Mutating a nanobody against an ASCH domain protein

The starting design is a nanobody, modelled against an ASCH domain-containing protein from Actinotalea. Every structure and binding outcome here is a computer prediction, not an experimental measurement.

Target sequence: MTSDARSRPVAPHDEATARRMWDEYVAAHPGLPAEEPVVDHFGDSAGLADELLDLVLHGPKRATAALVVEFVESGEPLPRLGSHWVACDGDGGPRAILRSTELRLEVVFERFAVVWPPEHADGTEHADGGASGSTS

Starting nanobody: QVQLQESGGGLVQAGGSLRLSCAGSGRISDFDAVAWFRQAPGKEREFVSSIIISSGTTVYRDSVKGRFTIARDNAANAVYLQMNSLKPEDTAVYYCAAQDQRTDELYWGQGTQVTVSS

Predicted complex (target, then binder):
Amino acid sequence: MTSDARSRPVAPHDEATARRMWDEYVAAHPGLPAEEPVVDHFGDSAGLADELLDLVLHGPKRATAALVVEFVESGEPLPRLGSHWVACDGDGGPRAILRSTELRLEVVFERFAVVWPPEHADGTEHADGGASGSTS
Amino acid sequence: QVQLQESGGGLVQAGGSLRLSCAGSGRISDFDAVAWFRQAPGKEREFVSSIIISSGTTVYRDSVKGRFTIARDNAANAVYLQMNSLKPEDTAVYYCAAQDQRTDELYWGQGTQVTVSS
């Protein structure tokens, strides 16, 4: 068995906190589709998950591989525009809710927006106007 | 600049096999996924198969499921597409595509011709 401390696996996702975060988001957005999100993380190690999530929260990262690719019986991809996932850090802690905004290359790659929590949300004018004005 | 390169295409009889490879100047671990597409003359480009690099999760178009296998080859720093039981309708130019997981940049290969004769 090999072990590399620099390749620590992502800790199990904190599903209870993810559910609570989702419930808060849904409560703040009446009329959302009722489908529950996927809970997942970026990358394949705790360090990489933290790095990629930091690029989402504090940088320009807004694309990923689609989490679910489904096909109809004809063999054509089934689009999942508008779906959500809860993004966890390397310790399995939920940090943001992302919403698919664009599908690229027949649903293999997607772009997303950060929609929760409000201090990281794209489109800026959620409940905290001060936060949107101070980021650069 | 990352460049992707396909190899392994060619002419094969129906029922035969080919193995395509997708490699680039960067590491496969720099991508969130690698996917294969194909385009036959006069037709739209269509999805064939993909692999999520971090999880190894694979997806196949229904018409190739059970005949094609996508897998990562870490020693070769490549992703391959094993195509078995080939049919004339599999004739197309095959392209690989990959997205850098840090920059979100999308890269394409140049394509490799697969021709399946009856």

Numbering runs sequentially along each chain, without an antibody numbering scheme. The nanobody's CDR3 loop reaches the target's Glu51–Leu55 helix and the stretch from Lys61 into the strand at Ala63. CDR1 lies against that strand and target Phe109, CDR2 touches target Asp44 and Val69, and framework aromatics rest near target Leu105 and Val108. Each candidate mutates the running best, which begins as this design, and is compared with it.

1. Q: Gain, loss or no change from Asp104Leu? A: A large predicted loss. In CDR3, Asp104 forms a salt bridge with target Lys61 and hydrogen bonds to the backbone of target Arg62 and Ala63. Leucine's hydrocarbon side chain can do neither, which probably explains why the candidate has no reliable placement on the target.

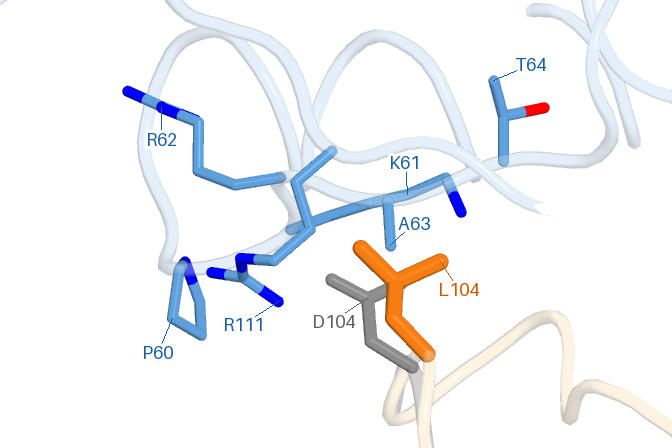
Asp104Leu laid onto the earlier pose near target Lys61, Arg62 and Ala63, with the old side chain gray, the new one orange and target residues blue. Each close-up shows one of several predicted models, with close polar atoms joined by dashes; the discussion ignores those that don't recur across predictions.

2. Q: Which binds more strongly, Asp104Gln or the running best? A: The running best, by a wide predicted margin. Glutamine can still hydrogen bond, but it is longer and offers target Lys61 no negative charge. The binding geometry is again uncertain, suggesting that polarity alone is not enough here.

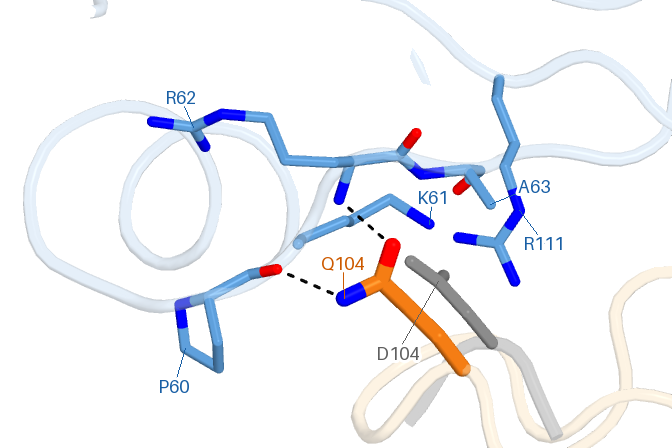
Asp104Gln beside target Lys61, Arg62 and Ala63.

3. Q: Is the interaction likely to be reinforced by Asp32Ile? A: No, it is predicted to be badly undermined. Asp32 in CDR1 rests against target Thr64, Ala65 and Phe109 and hydrogen bonds to the Ala65 backbone. No dependable pose emerges with isoleucine, perhaps because this starting arrangement needs that bond.

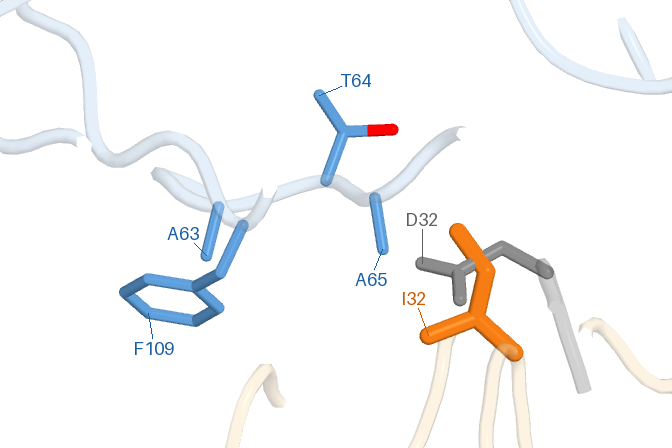
Asp32Ile with target Thr64, Ala65 and Phe109.

4. Q: Are Asp32Glu, Ser54Ala and Gln99Gly together a gain or a loss? A: Seemingly a heavy loss in predicted binding. They lengthen Asp32, strip the hydroxyl from CDR2's Ser54 beside target Gly43 and Asp44, and remove the CDR3 side chain that hydrogen bonds to target Arg104 and the Thr64 backbone. The candidate cannot be placed with confidence, and no single mutation can be blamed.

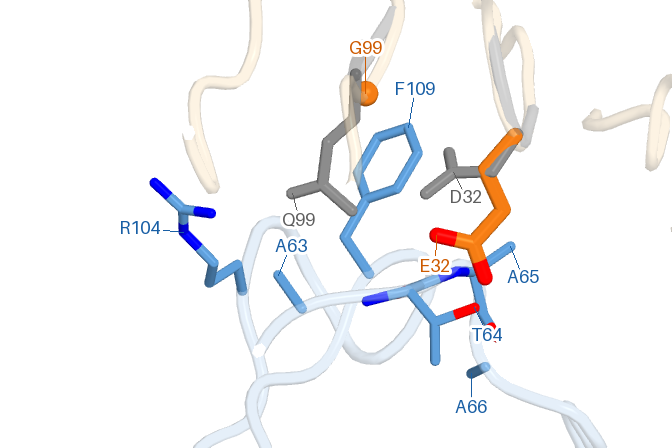
Asp32Glu and Gln99Gly laid onto the earlier pose near target Thr64, Ala65, Arg104 and Phe109.

5. Q: With Arg102Gln, would the binder hold on more firmly? A: No, far less firmly in the prediction. Arg102 in CDR3 lies along the target helix, touching Leu55 and pairing with Glu51. Glutamine keeps the Leu55 contact but trades the salt bridge for a neutral hydrogen bond, a likely cost. Elsewhere, binder Ala33 loses target Phe109 and binder Phe47 loses target Phe71.

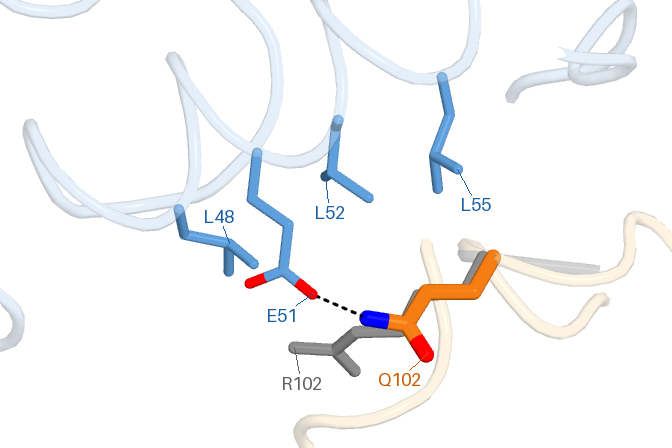
Arg102Gln beside target Glu51 and Leu55.

6. Q: How do Ala33Phe, Ser54Asn and Gln99Phe change affinity? A: They are predicted to raise it, and all three are carried forward. In CDR1, Ala33 touches target Phe109, whereas Phe33 reaches target Ala65, Leu67 and Val107. Phe99 gives up glutamine's hydrogen bonds and lies against target Thr64, Ala65 and Phe109, while Asn54 only grazes target Asp44 and Leu48. The nanobody shifts, taking its Asp32 off the strand and bringing its Phe37 and Leu106 onto target Val107. Covering nonpolar surface with rings plausibly helps, though no mutation is isolated.

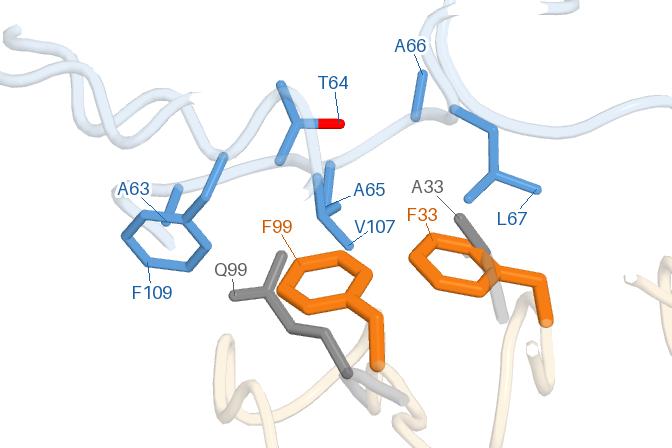
Gln99Phe and Ala33Phe with target Thr64, Ala65, Leu67, Val107 and Phe109.

7. Q: Gain, loss or no change from Asn54Thr? A: Essentially no predicted change, so Asn54 stays. Threonine hydrogen bonds to target Asp44, which asparagine merely brushes. A bond at the rim of an interface competes with water, which may be why this one adds so little.

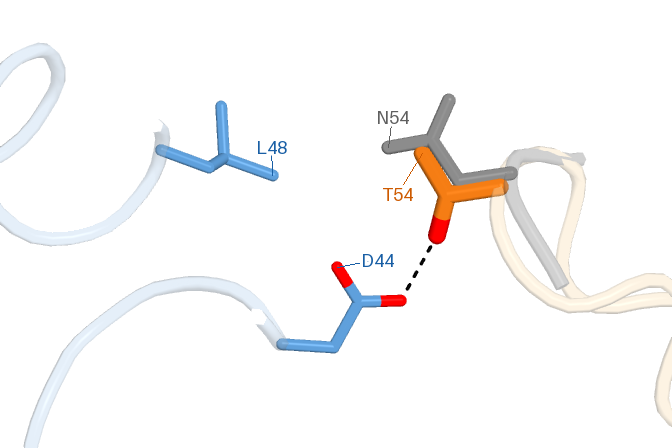
Asn54Thr near target Asp44 and Leu48.

8. Q: How does Asp104Gln rank against the present running best? A: It is predicted to bind much more weakly. Glutamine hydrogen bonds to the backbone of target Pro60, Arg62 and Ala63, but the Lys61 salt bridge is gone. Binder Arg102 also loses target Glu51 and Leu55, and new salt bridges from binder Glu105 to target Arg104 and Arg111 do not compensate. Aspartate's charge and short reach may help position the whole loop.

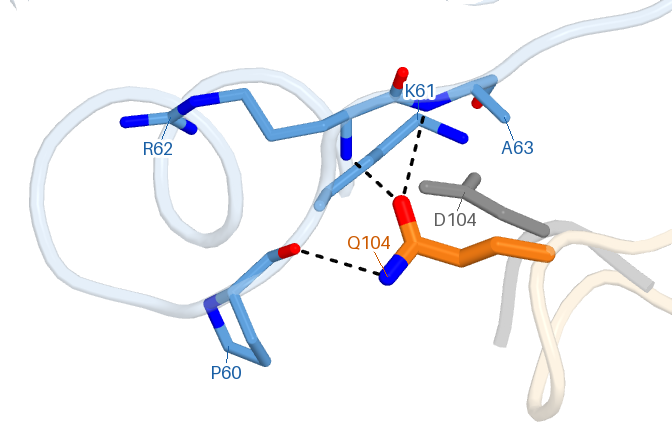
Asp104Gln with target Pro60, Lys61, Arg62 and Ala63.

9. Q: Are Val59Thr, Asp104Leu and Leu106Phe likely to reinforce the interaction? A: No, they are expected to weaken it severely, and the pose is unresolved. Val59 in CDR2 touches target Val69, and Leu106 in CDR3 touches target Val107 and Phe109. The mutations make the first more polar and the second bulkier, though losing Asp104's salt bridge could be enough by itself.

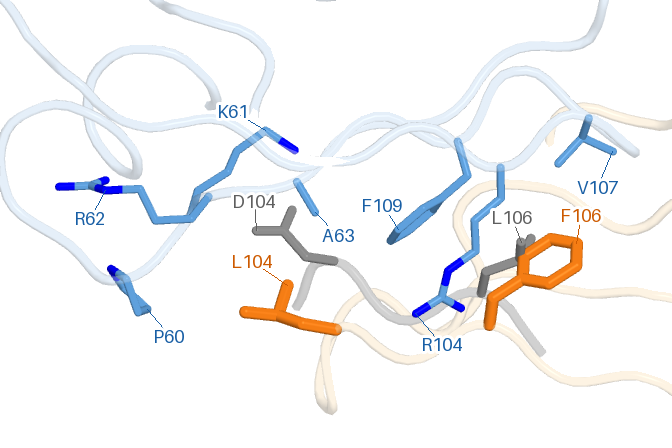
Asp104Leu and Leu106Phe near target Lys61, Ala63, Val107 and Phe109.

10. Q: Is the combination of Gln101Trp, Arg102Lys and Asp104Gln a gain or a loss? A: A steep loss, according to the prediction. Gln101 touches target Leu52 and hydrogen bonds through its backbone to target Lys61. Tryptophan adds bulk there, lysine shortens the positive side chain facing target Glu51, and glutamine removes Asp104's charge. With no trustworthy pose and Asp104Gln already costly alone, this says little about the other two.

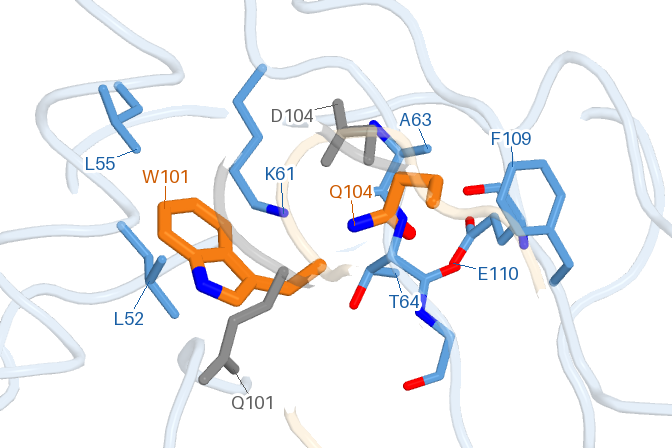
Asp104Gln and Gln101Trp laid onto the earlier pose near target Leu52, Leu55, Lys61 and Ala63.

11. Q: Would Phe33Tyr give a firmer hold? A: No, the modelled hold is much looser. Tyrosine keeps target Ala65 but loses phenylalanine's contacts with target Leu67 and Val107. Its hydroxyl may be unwelcome on this greasy patch. Binder Arg102 also ends up near target Arg6, a like charge.

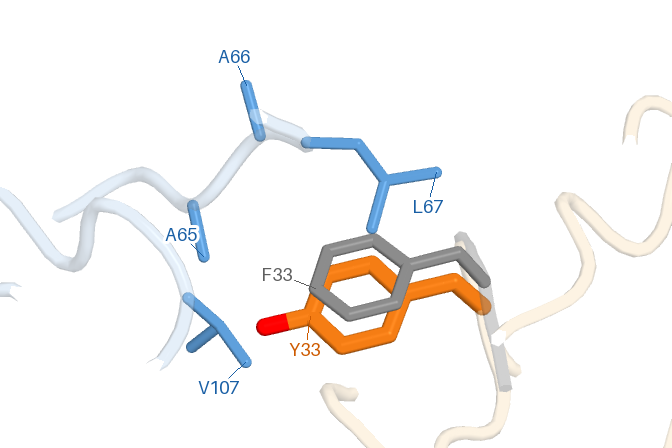
Phe33Tyr with target Ala65, Leu67 and Val107.

12. Q: How does Arg102Thr change affinity? A: It probably lowers it. Threonine still touches target Leu55 but, being short and neutral, forms no salt bridge with target Glu51. Glutamine loses the same pairing, which points to the charge as important. These local contacts do not explain why threonine's predicted penalty is milder.

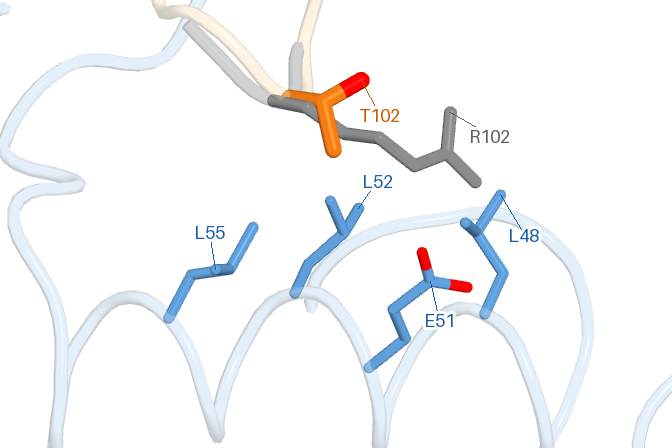
Arg102Thr beside target Glu51 and Leu55.

13. Q: Gain, loss or no change from Ile52Lys? A: A predicted gain, and Lys52 joins the running best. Ile52 in CDR2 hardly reaches target Asp44 and Glu70, while the long, positive lysine forms a salt bridge with Glu70. Matching this acidic neighbourhood is the likely benefit, even though binder Asp32 now sits close to the similarly charged Asp44.

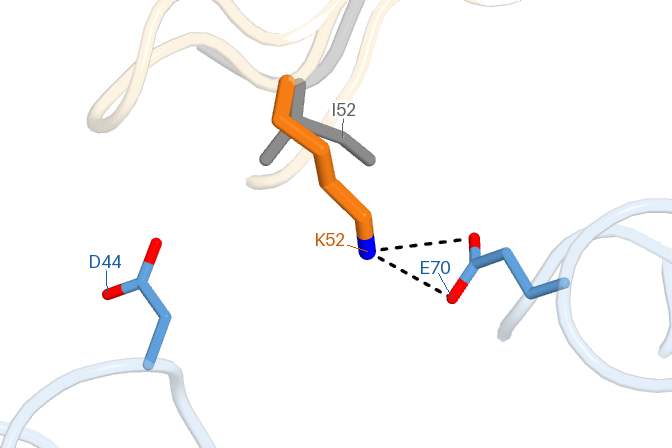
Ile52Lys near target Asp44 and Glu70.

14. Q: Which binds more strongly, the running best or a candidate with Asp32Tyr, Ser55Tyr and Phe99Lys? A: The running best is predicted to be far stronger. Tyr32 replaces the like-charge pairing with a contact to target Asp44, and Tyr55 in CDR2 hydrogen bonds to Asp44, which serine scarcely meets. However, Lys99 keeps only target Ala65, bonding to its backbone and giving up Thr64 and Phe109. The pose moves and binder Lys52 loses target Glu70. These losses may outweigh the new contacts, but the mutations cannot be judged separately.

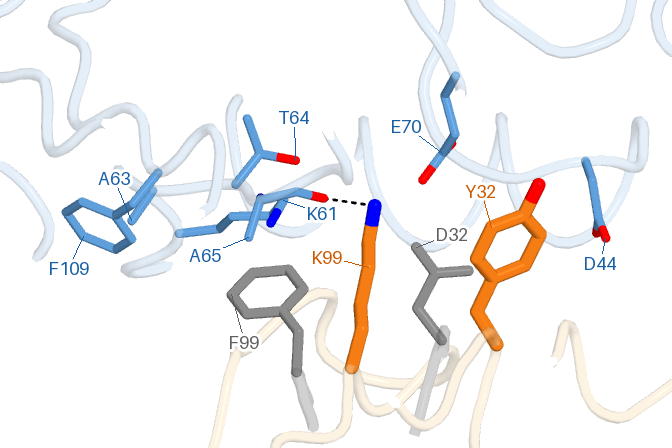
Phe99Lys and Asp32Tyr with target Asp44, Thr64, Ala65 and Phe109.

15. Q: With Lys52 in place, is Asp104Leu likely to reinforce the interaction? A: No, predicted binding falls sharply and the nanobody has no well-defined position. The added salt bridge in CDR2 apparently cannot stand in for Asp104's bonds to target Lys61 and the neighbouring backbone.

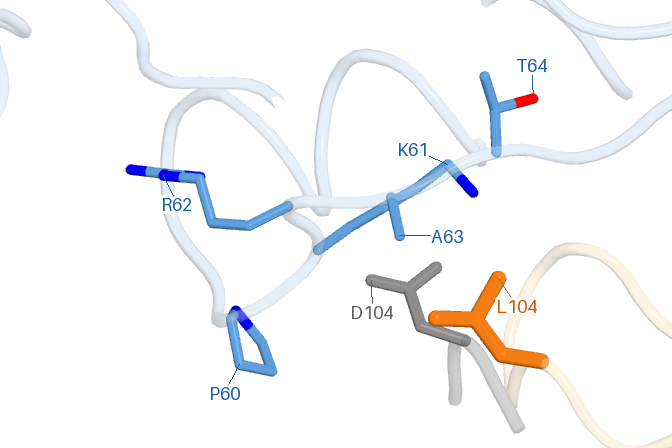
Asp104Leu near target Lys61, Arg62 and Ala63.

16. Q: Do Phe33Tyr, Ala35Tyr and Leu106Phe add up to a gain or a loss? A: A large computed loss. Tyr33 keeps target Ala65 and Leu67 this time and adds Ala66. In CDR1, Tyr35 touches target Val107 instead of alanine's Leu67, while Phe106 keeps target Phe109 but loses Val107. In the framework, Phe37 loses target Leu67 and Arg45 loses its salt bridge to target Glu106. Crowding is plausible, although Phe33Tyr is also costly alone.

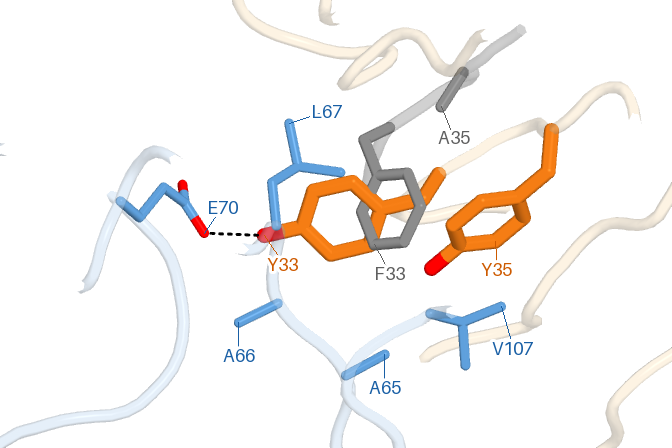
Phe33Tyr and Ala35Tyr with target Ala65, Ala66, Leu67 and Val107.

17. Q: With Phe33Ala, Asn54Ser and Phe99Leu, would the binder hold on more firmly? A: No, its predicted grip is far weaker, with no credible pose. Positions 33 and 54 return to their starting residues, and position 99 becomes a smaller nonpolar side chain. Since Asn54 makes little contact, removing both rings from around target Ala65, Leu67 and Phe109 is the likelier cause.

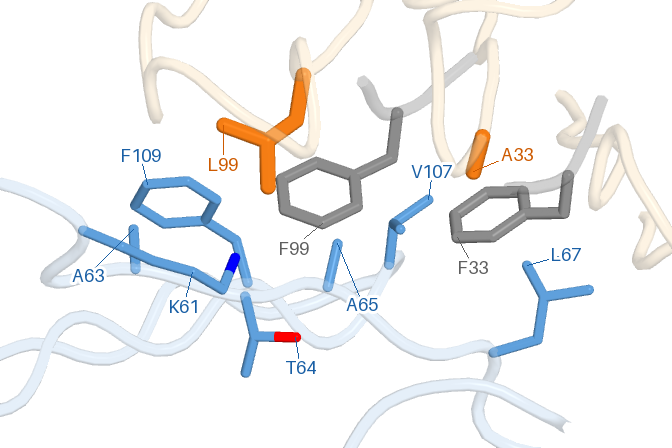
Phe99Leu and Phe33Ala near target Thr64, Ala65, Leu67 and Phe109.

18. Q: How does Phe33Arg change affinity? A: It is expected to lower it. Arginine keeps the contact with target Leu67, hydrogen bonds to the backbone of target Ala65 and forms a salt bridge with target Glu70. Binder Lys52 loses its own bridge to Glu70, so the candidate seems to swap one charge partner for another while giving up a well-suited nonpolar ring.

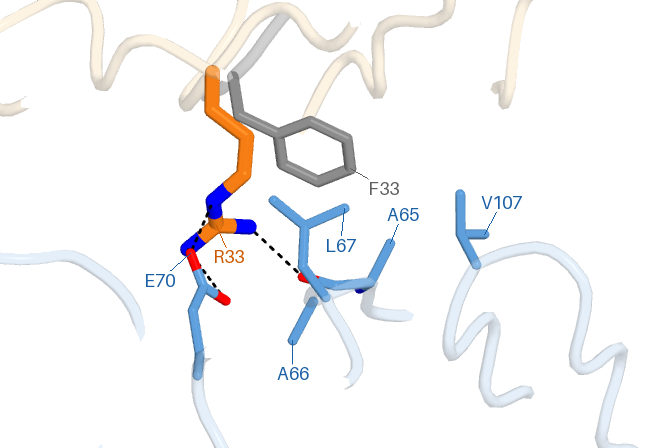
Phe33Arg with target Ala65, Leu67 and Glu70.

The best design overall is candidate 13, carrying Ala33Phe, Ile52Lys, Ser54Asn and Gln99Phe. It is predicted to bind better than the start, with a confidently modelled interface.

Final nanobody: QVQLQESGGGLVQAGGSLRLSCAGSGRISDFDFVAWFRQAPGKEREFVSSIKINSGTTVYRDSVKGRFTIARDNAANAVYLQMNSLKPEDTAVYYCAAFDQRTDELYWGQGTQVTVSS

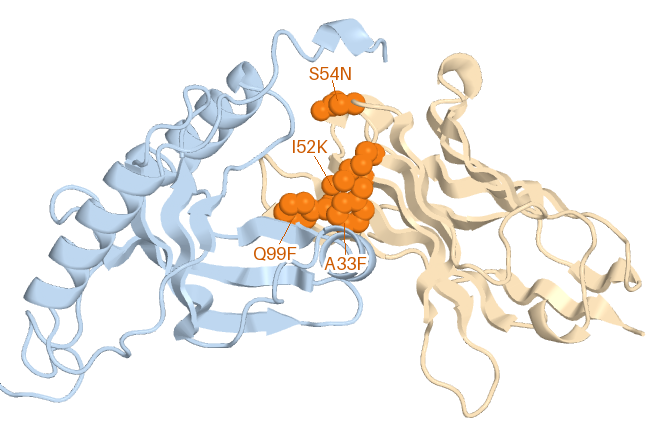
The whole final complex, with the target pale blue, the binder pale orange and side chains that differ from the start as orange spheres.

For this target, the predictions favor a nonpolar centre flanked by matched charges. Binder Phe33 and Phe99 cover target Thr64, Ala65, Leu67 and Phe109, with binder Ala35, Phe37, Leu106 and Trp108 extending the contact over target Leu67 and Val107. The preference for phenylalanine is tested directly at position 33, but only in combinations at 99. Around this centre, the favored binder residues are aspartate at 104 for target Lys61 and the adjacent backbone, arginine at 102 for target Glu51, and lysine at 52 for target Glu70. Position 54 accepts asparagine or threonine about equally.

The predictions argue against neutral replacements at 102 or 104, against tyrosine or arginine at 33, and, less certainly, against added bulk at 35 and 106. They also give little reason to chase a new hydrogen bond or salt bridge when it displaces a contact the binder already has.